Redesigning a nanobody against the prefoldin alpha subunit, trial by trial

One lysine stands out on the patch of prefoldin studied here. It sits on a helix among other charged and polar residues, and a nanobody can use it in two ways: by pairing an acid with its charge, or by laying a side chain along its long carbon chain. The starting design did both.

The target is the alpha subunit of prefoldin from a chytrid fungus (Chytridiomycetes), and the sequence may be one domain of it. Prefoldin is a chaperone that captures unfolded proteins and passes them on for folding.

Target sequence: MALTPEVAQKVLTEIQNKIVETSRQLSIVRAQLSTRDREKRVCELTVKELASLDSNTGSYRAVGKMFIQEPLPGLIKELETRKQESEREAKNFERAAGKLERDLNDAQNTWKEIMHRAKPAA

Starting nanobody: QVKLEESGGGLVQAGGSLRLSCAASGSISDILMVGWFRQAPGKEREFVADIMWNGSSTYYADSVKGRFTIYRDNYKNTVYLQMNSLKPEDTAVYYCNALLLSSGKHYWGQGTQVTVSS

Structure prediction before any mutation:
């Protein structure tokens, strides 16, 4: 279907607004994903470090009163839970980012197609 | 705060159709994506389909692809799941779900029962 200059301009404006909004959301989602990936890595490293201390606690038990009670195993479990939550949230944002990228690409291709058909109308 | 209200479940014969609705209210600007999950008795909750709240990109589980269609109505802030060619193995409680931009967490509706008889 042939587009009049006025219809083409209105459609191009609507698509441009879609591109801007989709790009804005994608930027936010990528920042959220980066935050969750960073949180996961911190949890992983902390658990690894605490597990190293736990394996070395035998001498503390031999010294007696320096024995550390249940807090280390509970803390490790808590960190593993946080790591798993960060992984799930990252997966959610990663899936959403993929969809936003697809929507953005589709909008950009539509804009380009209309521009090629409409530019002589000026 | 987001609120999700599911409806449209019921009893239907194999080969029939149902349309589920998920109406969102409250802080809907925090919704990034809406989806449907289902849980049959004694089984884990499984993904069915999802759609971007402010877009058109969708995704379907292989088991429902070609039979189910997810779409939304911006005027009613409602996402629909059109279920065609229903099979007894589609019997489950269907949950609407919103992925929130601010938290990356899923907010769940109360669920609606779908029962497909042979």
């Amino acid at each position: 279907m042939a587009l009049t200059p006025e219809v083409a301009q209105k459609v191009l404006t609507e698509i441009q607004n879609k591109i801007v909004e989709t790009s804005r959301q994608l930027s936010i989602v990528r920042a959220q994903l980066s935050t969750r990936d960073r949180e996961k890595r911190v949890c992983e490293l902390t658990v690894k470090e605490l597990a190293s201390l736990d394996s070395n606690t035998g001498s503390y038990r031999a010294v007696g009163k320096m024995f550390i009670q249940e807090p280390l195993p509970g803390l490790i479990k808590e960190l593993e839970t946080r790591k798993q939550e960060s992984e799930r949230e990252a997966k959610n944002f990663e899936r959403a980012a993929g969809k936003l990228e697809r929507d953005l690409n589709d909008a950009q291709n539509t804009w380009k197609e209309i521009m090629h058909r409409a530019k002589p109308a000026a | 705060q987001v609120k999700l209200e599911e409806s449209g479940g019921g009893l239907v014969q194999a080969g029939g159709s149902l349309r589920l609705s998920c109406a969102a209210s409250g802080s809907i600007s925090d919704i990034l994506m809406v989806g449907w999950f289902r849980q049959a008795p004694g089984k884990e909750r499984e993904f069915v389909a999802d759609i971007m709240w402010n877009g058109s990109s969708t995704y379907y589980a292989d088991s429902v692809k070609g039979r189910f269609t997810i779409y939304r109505d911006n005027y009613k802030n409602t996402v629909y799941l059109q279920m065609n060619s229903l099979k007894p193995e589609d019997t489950a409680v269907y949950y609407c779900n919103a992925l929130l931009l601010s938290s990356g967490k899923h907010y769940w509706g109360q669920g609606t029962q779908v029962t497909v008889s042979s």

Residues are numbered sequentially along each chain, not by an antibody scheme. The lysine is the target's Lys99. In the starting model, the binder's Asp50 formed a salt bridge with it, while Met33, Met52 and Ser57 packed against it. Elsewhere, binder CDR3 lay near the target's Ile28, Gln32, Arg36, Glu89 and Asn92.

All structures and outcomes here are computed: each verdict condenses how a structure prediction model saw the interface, and none is a laboratory result. Whether any of these designs binds is unknown. Each trial altered the best design so far, called the parent sequence, which changed only when a trial ranked higher.

Trial 1. The replacements were Ile28→Thr and Asp30→Ser in CDR1, with Met52→Phe and Ser56→Gly in CDR2. The set ranked far lower, so the starting design remained the parent sequence. There, Met52 lay against the target's Lys99 and Leu100, Ser56 grazed Asp103, and residues 28 and 30 had no steady contact. The model found no trustworthy placement for the variant. The bulky, rigid ring of Phe52 may have suited that spot less well than flexible methionine, but the four changes were not separated.

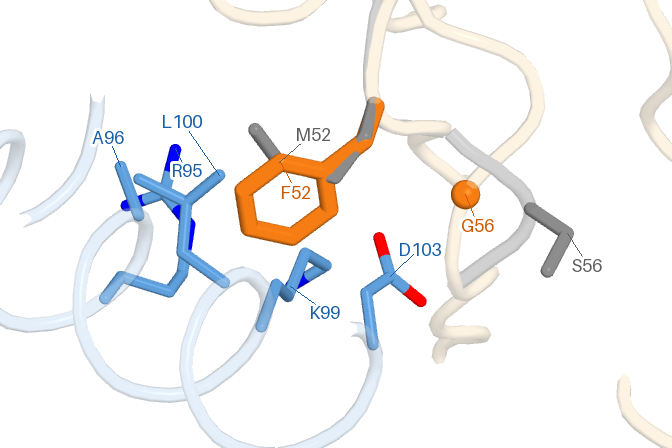
Trial 1, Met52→Phe and Ser56→Gly laid onto the earlier pose, with the old side chains gray, the new ones orange and the target's Arg95, Ala96, Lys99, Leu100 and Asp103 blue. Only one of the repeated predictions is pictured each time, with dashes for its possible hydrogen bonds; only those that persist from model to model count as bonds in the text.

Trial 2. A single replacement, Ser103→His in CDR3, scored far below the parent sequence, which stayed in place. The backbone of Ser103 had hydrogen-bonded to the target's Arg36, and with histidine the predicted complex lost any dependable arrangement. Since nothing else changed, the loss belongs to this replacement. A likely reason is size: the ring is much larger than serine's small side chain.

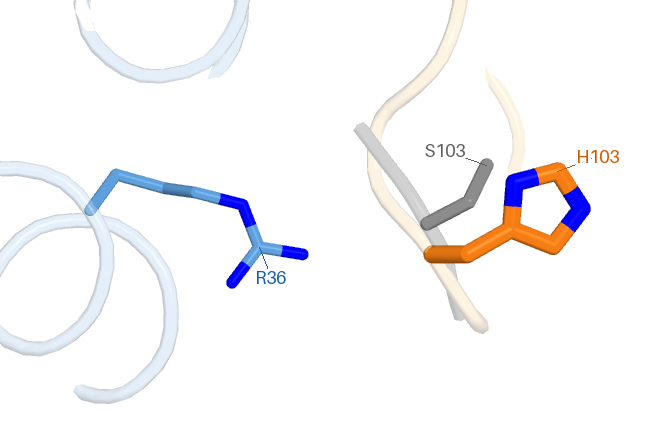
Trial 2, Ser103→His beside the target's Arg36.

Trial 3. Three CDR2 replacements, Asn54→Asp, Ser56→Asp and Ser57→Lys, were joined by Leu99→Val in CDR3. Together they are expected to reduce affinity greatly, and the parent sequence was kept. Ser57 had been busy, with its side chain bonded to the backbone of target Lys99 and further hydrogen bonds reaching Asp103. Asn54 had used its backbone to reach target Lys18, and Leu99 had packed on Asn92. No reliable pose emerged for the variant. Lys57 may have been repelled by Lys99, though the set cannot show how much that mattered.

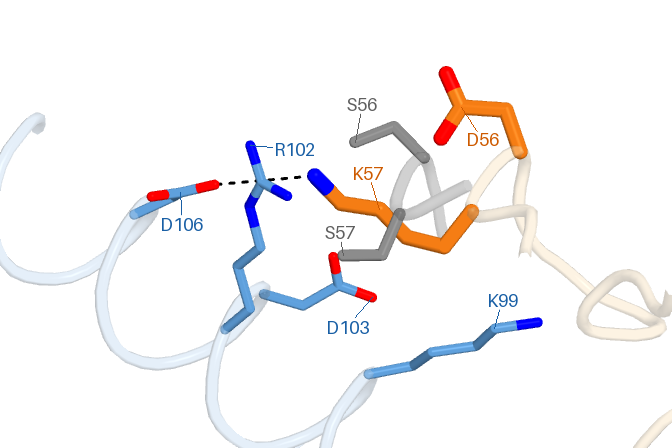
Trial 3, Ser57→Lys and Ser56→Asp near the target's Lys99, Arg102, Asp103 and Asp106.

Trial 4. Here Leu32→Gln in CDR1 and Ser57→Thr in CDR2 were combined with Leu99→Asp and Leu101→Ser in CDR3. The result ranked far lower and the parent sequence stood. Leu32 had packed on the target's Val29 and Ala96, Leu99 on Asn92, and Leu101 on Ile28. The variant's docking could not be predicted with confidence. Swapping three greasy leucines for polar or charged residues probably cost hydrophobic contact, although no single change can be blamed.

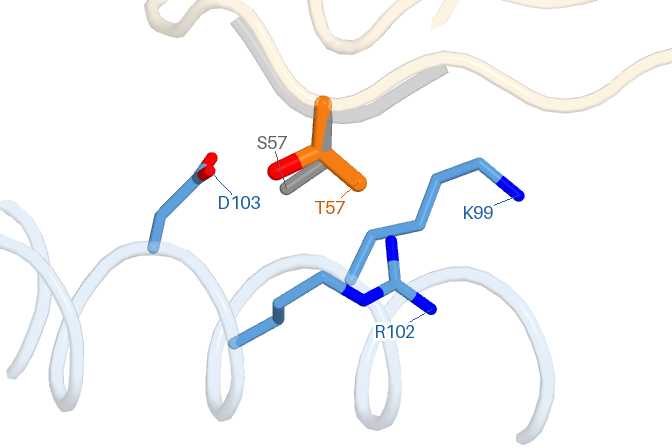
Trial 4, Ser57→Thr laid onto the earlier pose near the target's Lys99, Arg102 and Asp103.

Trial 5. The replacements were Thr58→Leu and Tyr59→Lys, at the end of CDR2, and Ser102→Tyr and Gly104→Leu in CDR3. This combination scored far below the parent sequence, which did not change. Thr58 and Tyr59 had only brushed target Lys99, whereas the backbones of Ser102 and Gly104 had bonded to Gln32 and Asn92. The model offered no dependable interface afterward. Large side chains on the CDR3 loop may have crowded those close backbone contacts.

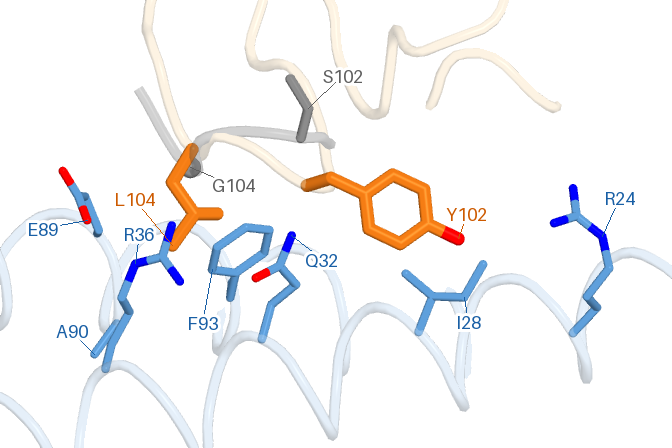
Trial 5, Gly104→Leu and Ser102→Tyr laid onto the earlier pose near the target's Arg24, Ile28, Gln32, Arg36, Glu89, Ala90 and Phe93.

Trial 6. Leu32→Met in CDR1 was tried with Leu99→Gln, Leu101→Lys and Gly104→Arg in CDR3. A large drop in affinity is expected, and the parent sequence carried on. The lost parent contacts included Leu101 against the target's Ile28 and Leu32 against Val29 and Ala96; what replaced them is unclear, because the predicted pose was not credible. Lysine's charge looks like a poor partner for oily Ile28, but the other three changes may have contributed.

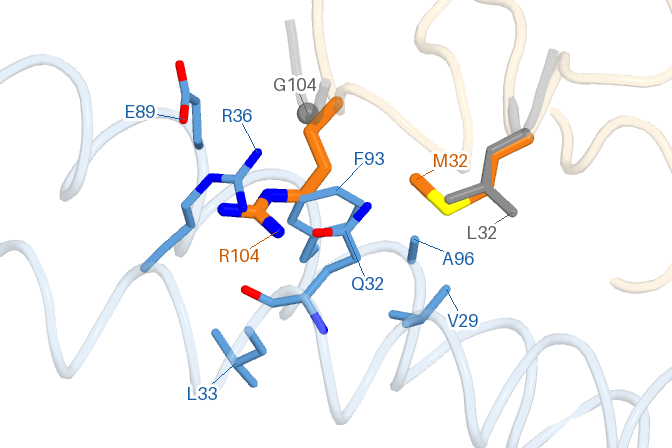
Trial 6, Leu32→Met and Gly104→Arg laid onto the earlier pose near the target's Val29, Gln32, Leu33, Arg36, Glu89, Phe93 and Ala96.

Trial 7. Met52→Phe and Asn54→Lys in CDR2 came with Gly104→Pro and His106→Tyr in CDR3. The variant ranked far lower, leaving the parent sequence as it was. Asn54 had made a backbone bond to the target's Lys18, Gly104 had done the same with Asn92, and His106 had both packed on Asn92 and hydrogen-bonded to it. The model could not place the new version reliably. Lys54 would have put positive charge near Lys18, one plausible problem among four changes.

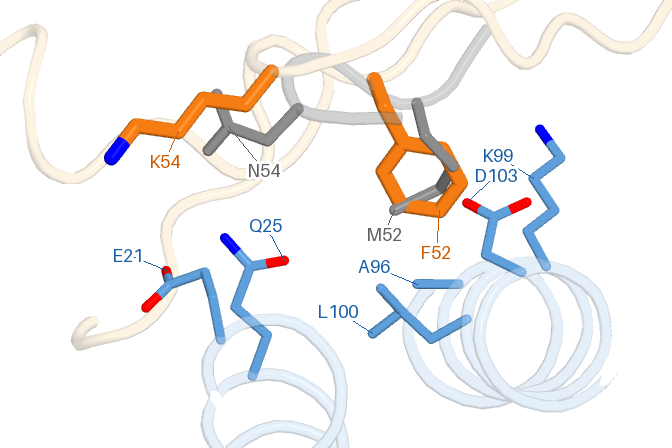
Trial 7, Met52→Phe and Asn54→Lys near the target's Glu21, Gln25, Ala96, Lys99, Leu100 and Asp103.

Trial 8. His106→Gln, alone in CDR3, ranked higher and became the new parent sequence. Gln106 kept both the packing and the hydrogen bond to the target's Asn92 and added packing on Glu89. Binder Ser56 also gained a hydrogen bond to Asp103, while Leu32 lost its packing on Val29 and Ser103 its backbone bond to Arg36. Glutamine's flexible, polar side chain may simply suit this polar pair of target residues.

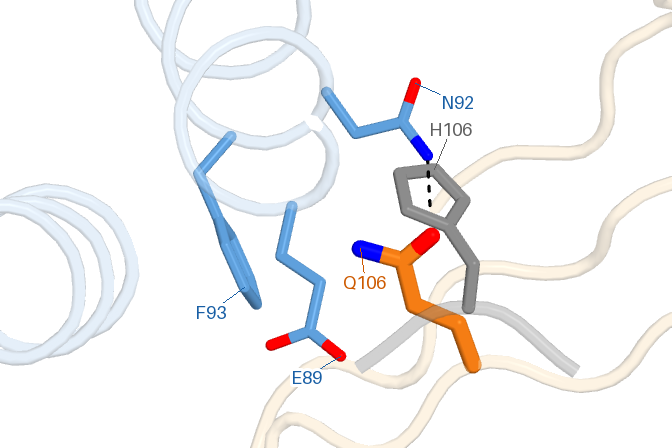
Trial 8, His106→Gln near the target's Glu89, Asn92 and Phe93, with the old binder laid onto the new pose.

Trial 9. Ser57→Gly and Thr58→Gln in CDR2 were paired with Ser103→Gln in CDR3. The set scored about level with the parent sequence, which was retained. Gly57 replaced serine's packing on target Lys99 with a backbone hydrogen bond to it, Gln58 gave up a faint contact with Lys99 and Arg102, and Gln103 only skimmed Gln32 and Arg36. Small contacts elsewhere came and went, including the loss of the bond from Ser56 to Asp103. Gains and losses may have roughly cancelled.

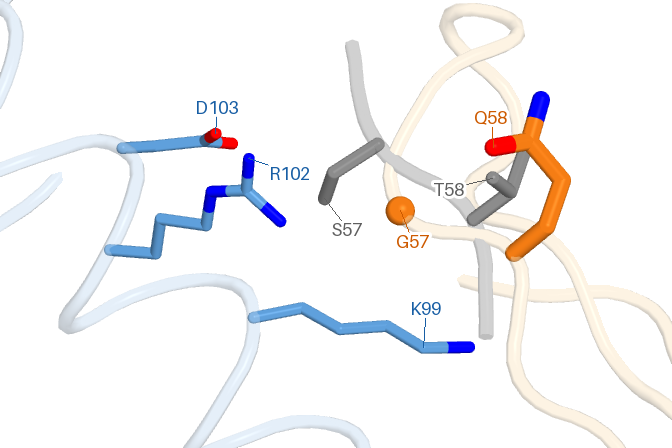
Trial 9, Ser57→Gly and Thr58→Gln near the target's Lys99, Arg102 and Asp103.

Trial 10. CDR2 received Met52→Asn, Gly55→Thr and Ser57→Gly, and CDR3 received Leu100→Val. The combination is expected to enhance affinity, and it became the parent sequence. The whole pose shifted. Asn52 now hydrogen-bonded to the target's Gln25 instead of packing on Lys99 and Leu100, Thr55 packed on Glu21, and Asn54 bonded to and packed on Glu21. Gly57 and Val100 made only slight contacts. Asp50 lost its salt bridge with Arg95 but kept the one with Lys99. The polar residues seem well matched to Glu21 and Gln25, though credit has to be shared.

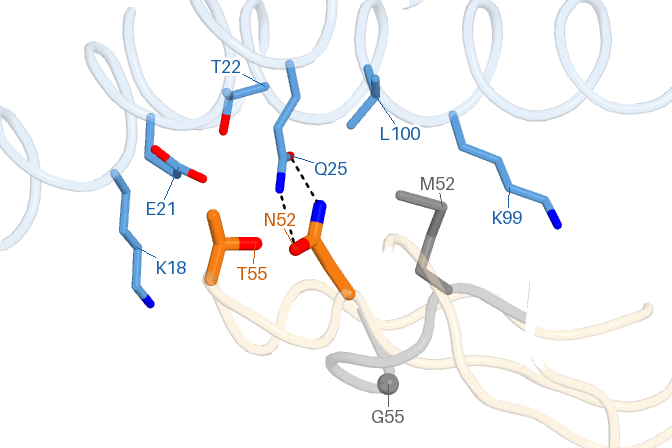
Trial 10, Met52→Asn and Gly55→Thr near the target's Lys18, Glu21, Thr22, Gln25, Lys99 and Leu100.

Trial 11. Tyr59→Arg in CDR2 was tested with Val100→Ser and Gly104→Leu in CDR3. It ranked far lower, and the parent sequence stayed. Tyr59 had packed on the target's Lys99 and Asp103 and hydrogen-bonded to Asp103, while the Gly104 backbone had bonded to Asn92. The variant gave no settled interface. Arg59 may have been repelled by Lys99, but Leu104, already part of a low-ranking set in trial 5, is an equally open explanation.

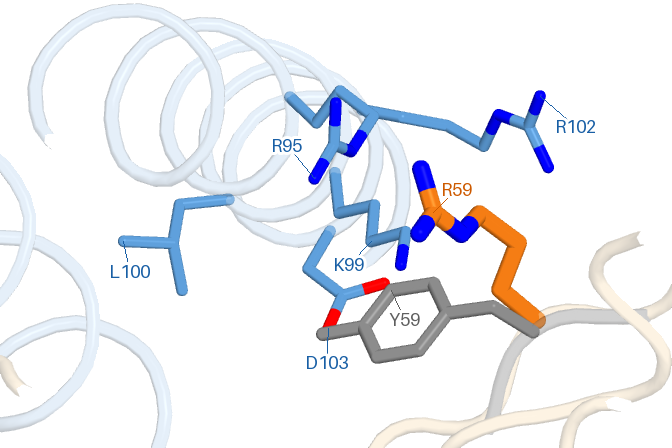
Trial 11, Tyr59→Arg laid onto the earlier pose near the target's Arg95, Lys99, Leu100, Arg102 and Asp103.

Trial 12. Asn52→Lys was the sole replacement, in the middle of CDR2. It scored far below the parent sequence, which was kept. Asn52 had hydrogen-bonded to the target's Gln25; with lysine, confidence in the whole arrangement vanished. As a single change, this places the loss squarely at position 52. A long, positively charged side chain so near Lys99 is a probable cause.

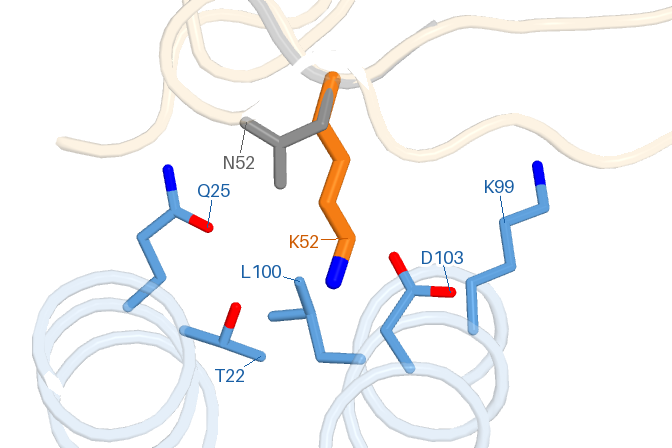
Trial 12, Asn52→Lys laid onto the earlier pose near the target's Thr22, Gln25, Lys99, Leu100 and Asp103.

Trial 13. Ser103→Thr in CDR3 ranked level with the parent sequence and was not carried forward. The backbone bond from residue 103 to the target's Arg36 was present before and after. Threonine is only slightly larger than serine, which may be why little changed.

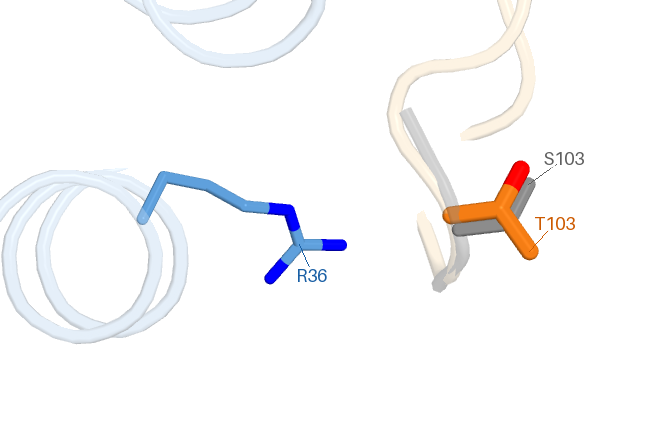
Trial 13, Ser103→Thr beside the target's Arg36.

Trial 14. Met33→Phe in CDR1 joined Val100→Gly and Ser103→Thr in CDR3. This set ranked higher and became the parent sequence. Phe33 packed on the target's Ala96, Lys99 and Leu100, where Met33 had packed on Lys99 alone. Residue 100 still barely met Phe93, and Thr103 kept its backbone bond to Arg36. Ser102 gained a backbone bond to Arg36 and Lys105 a salt bridge with Glu89, while Gln106 lost its hydrogen bond to Asn92. The broader hydrophobic contact of Phe33 may have helped. Thr103 had made no difference alone, but the other two changes were not separated.

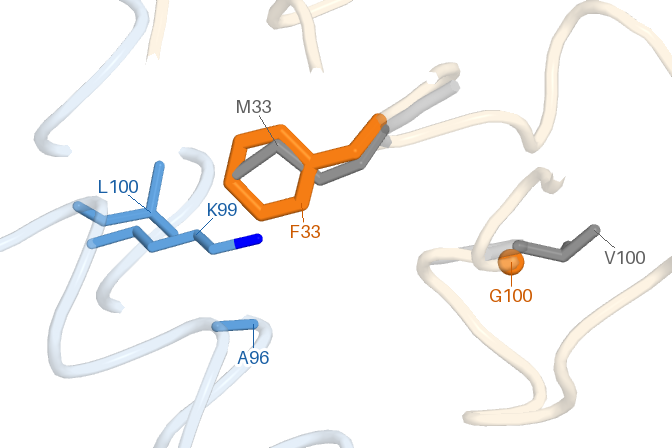
Trial 14, Met33→Phe and Val100→Gly near the target's Ala96, Lys99 and Leu100.

Trial 15. Asp50→Ser, Asn54→Gln and Thr55→Ile altered CDR2, and Gln106→Leu altered CDR3. A large loss of affinity is expected, so the parent sequence remained. Asp50 had held a salt bridge with the target's Lys99, Asn54 and Thr55 had engaged Glu21, and Gln106 had packed on Asn92. None of this could be confirmed in the variant, whose pose was unreliable. Serine has no charge to offer Lys99, a likely but unisolated cost.

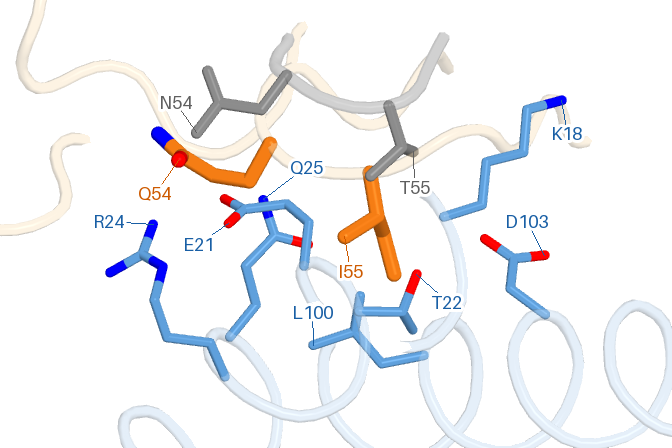
Trial 15, Asn54→Gln and Thr55→Ile laid onto the earlier pose near the target's Lys18, Glu21, Thr22, Arg24, Gln25, Leu100 and Asp103.

Trial 16. Tyr59→Ser, a lone CDR2 replacement, scored about the same as the parent sequence, which was retained. Tyr59 had packed on the target's Lys99 and Arg102, and Ser59 merely touched Lys99. That lost packing apparently counted for little in the prediction.

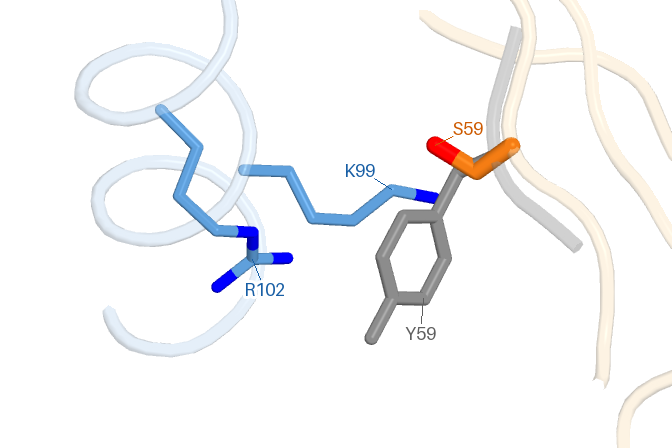
Trial 16, Tyr59→Ser near the target's Lys99 and Arg102.

Trial 17. The replacements were Phe33→Glu in CDR1, Thr55→Ala and Tyr59→Phe in CDR2, and Leu99→Phe in CDR3. The set ranked far lower and the parent sequence held. Glu33 gained a salt bridge with the target's Lys99 but gave up packing on Ala96 and Leu100. Ala55 made only light contacts, while Phe59 and Phe99 each packed on one more target residue than before. Asn54 lost its hydrogen bond to Glu21, and residues 102 and 103 lost their backbone bonds to Arg36. One new charge pair probably did not repay the lost hydrophobic contact, though the blame is shared.

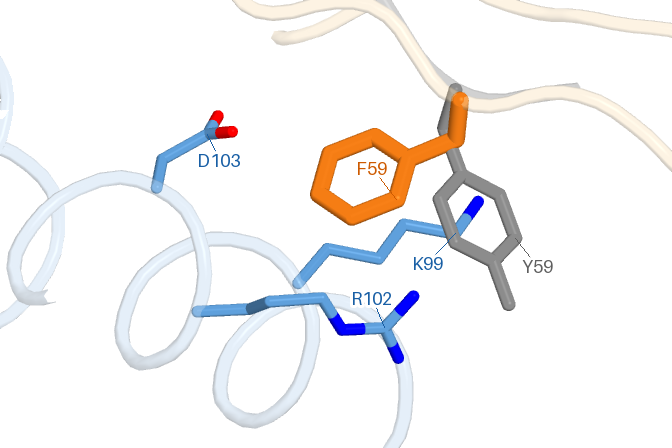
Trial 17, Tyr59→Phe near the target's Lys99, Arg102 and Asp103.

Trial 18. Tyr59→Glu in CDR2 was combined with Gly100→Ile and Leu101→Val in CDR3. It ranked lower, by a plain rather than a large margin, and the parent sequence was kept. Glu59 formed salt bridges with the target's Lys99 and Arg102, Ile100 still just touched Phe93, and Val101 still packed on Ile28. These contacts do not explain the drop.

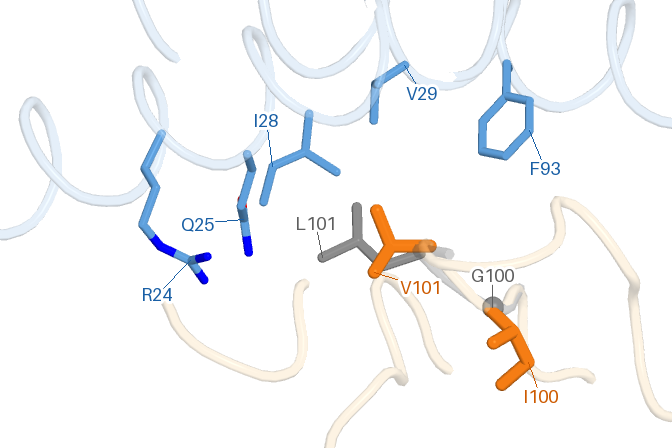
Trial 18, Leu101→Val and Gly100→Ile near the target's Arg24, Gln25, Ile28, Val29 and Phe93.

Trial 19. Tyr59→Gly, again a single CDR2 replacement, left the predicted ranking essentially unchanged, and the parent sequence stood. Gly59 had no steady contact with the target, while Gln106 regained a hydrogen bond to Asn92. As with Ser59 in trial 16, removing the tyrosine side chain seemed to cost little.

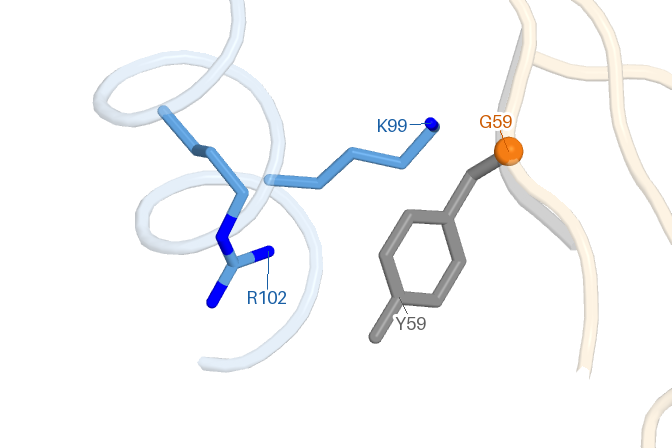
Trial 19, Tyr59→Gly near the target's Lys99 and Arg102.

The best design overall was the one from trial 14. It carries seven replacements relative to the starting design, ranked far above it, and has a confidently predicted interface.

Best design: QVKLEESGGGLVQAGGSLRLSCAASGSISDILFVGWFRQAPGKEREFVADINWNTSGTYYADSVKGRFTIYRDNYKNTVYLQMNSLKPEDTAVYYCNALGLSTGKQYWGQGTQVTVSS

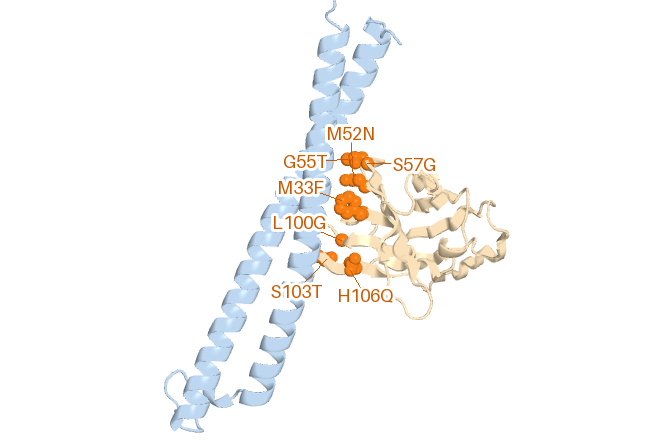
The whole complex of the best design, with the target pale blue, the binder pale orange and the side chains that differ from the start shown as orange spheres.

What this target wants from a binder

The predictions favor a binder that treats Lys99 as both a charge and a surface. Asp50 supplies the acid, and the one set that removed it ranked far lower. Position 33 favors a broad hydrophobic side chain: phenylalanine arrived in a higher-ranking set, and glutamate appeared in a much lower one despite its salt bridge. Another positive charge nearby looks risky, most clearly at position 52, where lysine alone was enough to undo the prediction.

Toward Glu21 and Gln25, small polar side chains are favored: Asn52, Asn54 and Thr55. Their benefit was seen only in combination, as was the harm from altering positions 54 and 55.

In CDR3, the predictions favor keeping Leu99 and Leu101 against Asn92 and Ile28, and Gly104 where its backbone meets Asn92. Every set that altered any of them ranked lower, though none isolated them. Position 103 accepted threonine but not histidine, so a bulky ring is best avoided there. Glutamine at 106 has the clearest support, having ranked higher on its own.

Some positions leave room. Tyr59 could shrink to serine or glycine with little predicted effect, and glycine at 57 and 100 was compatible with higher-ranking designs. Such places may be useful for adjusting other properties, but only an experiment can show whether any of these designs binds.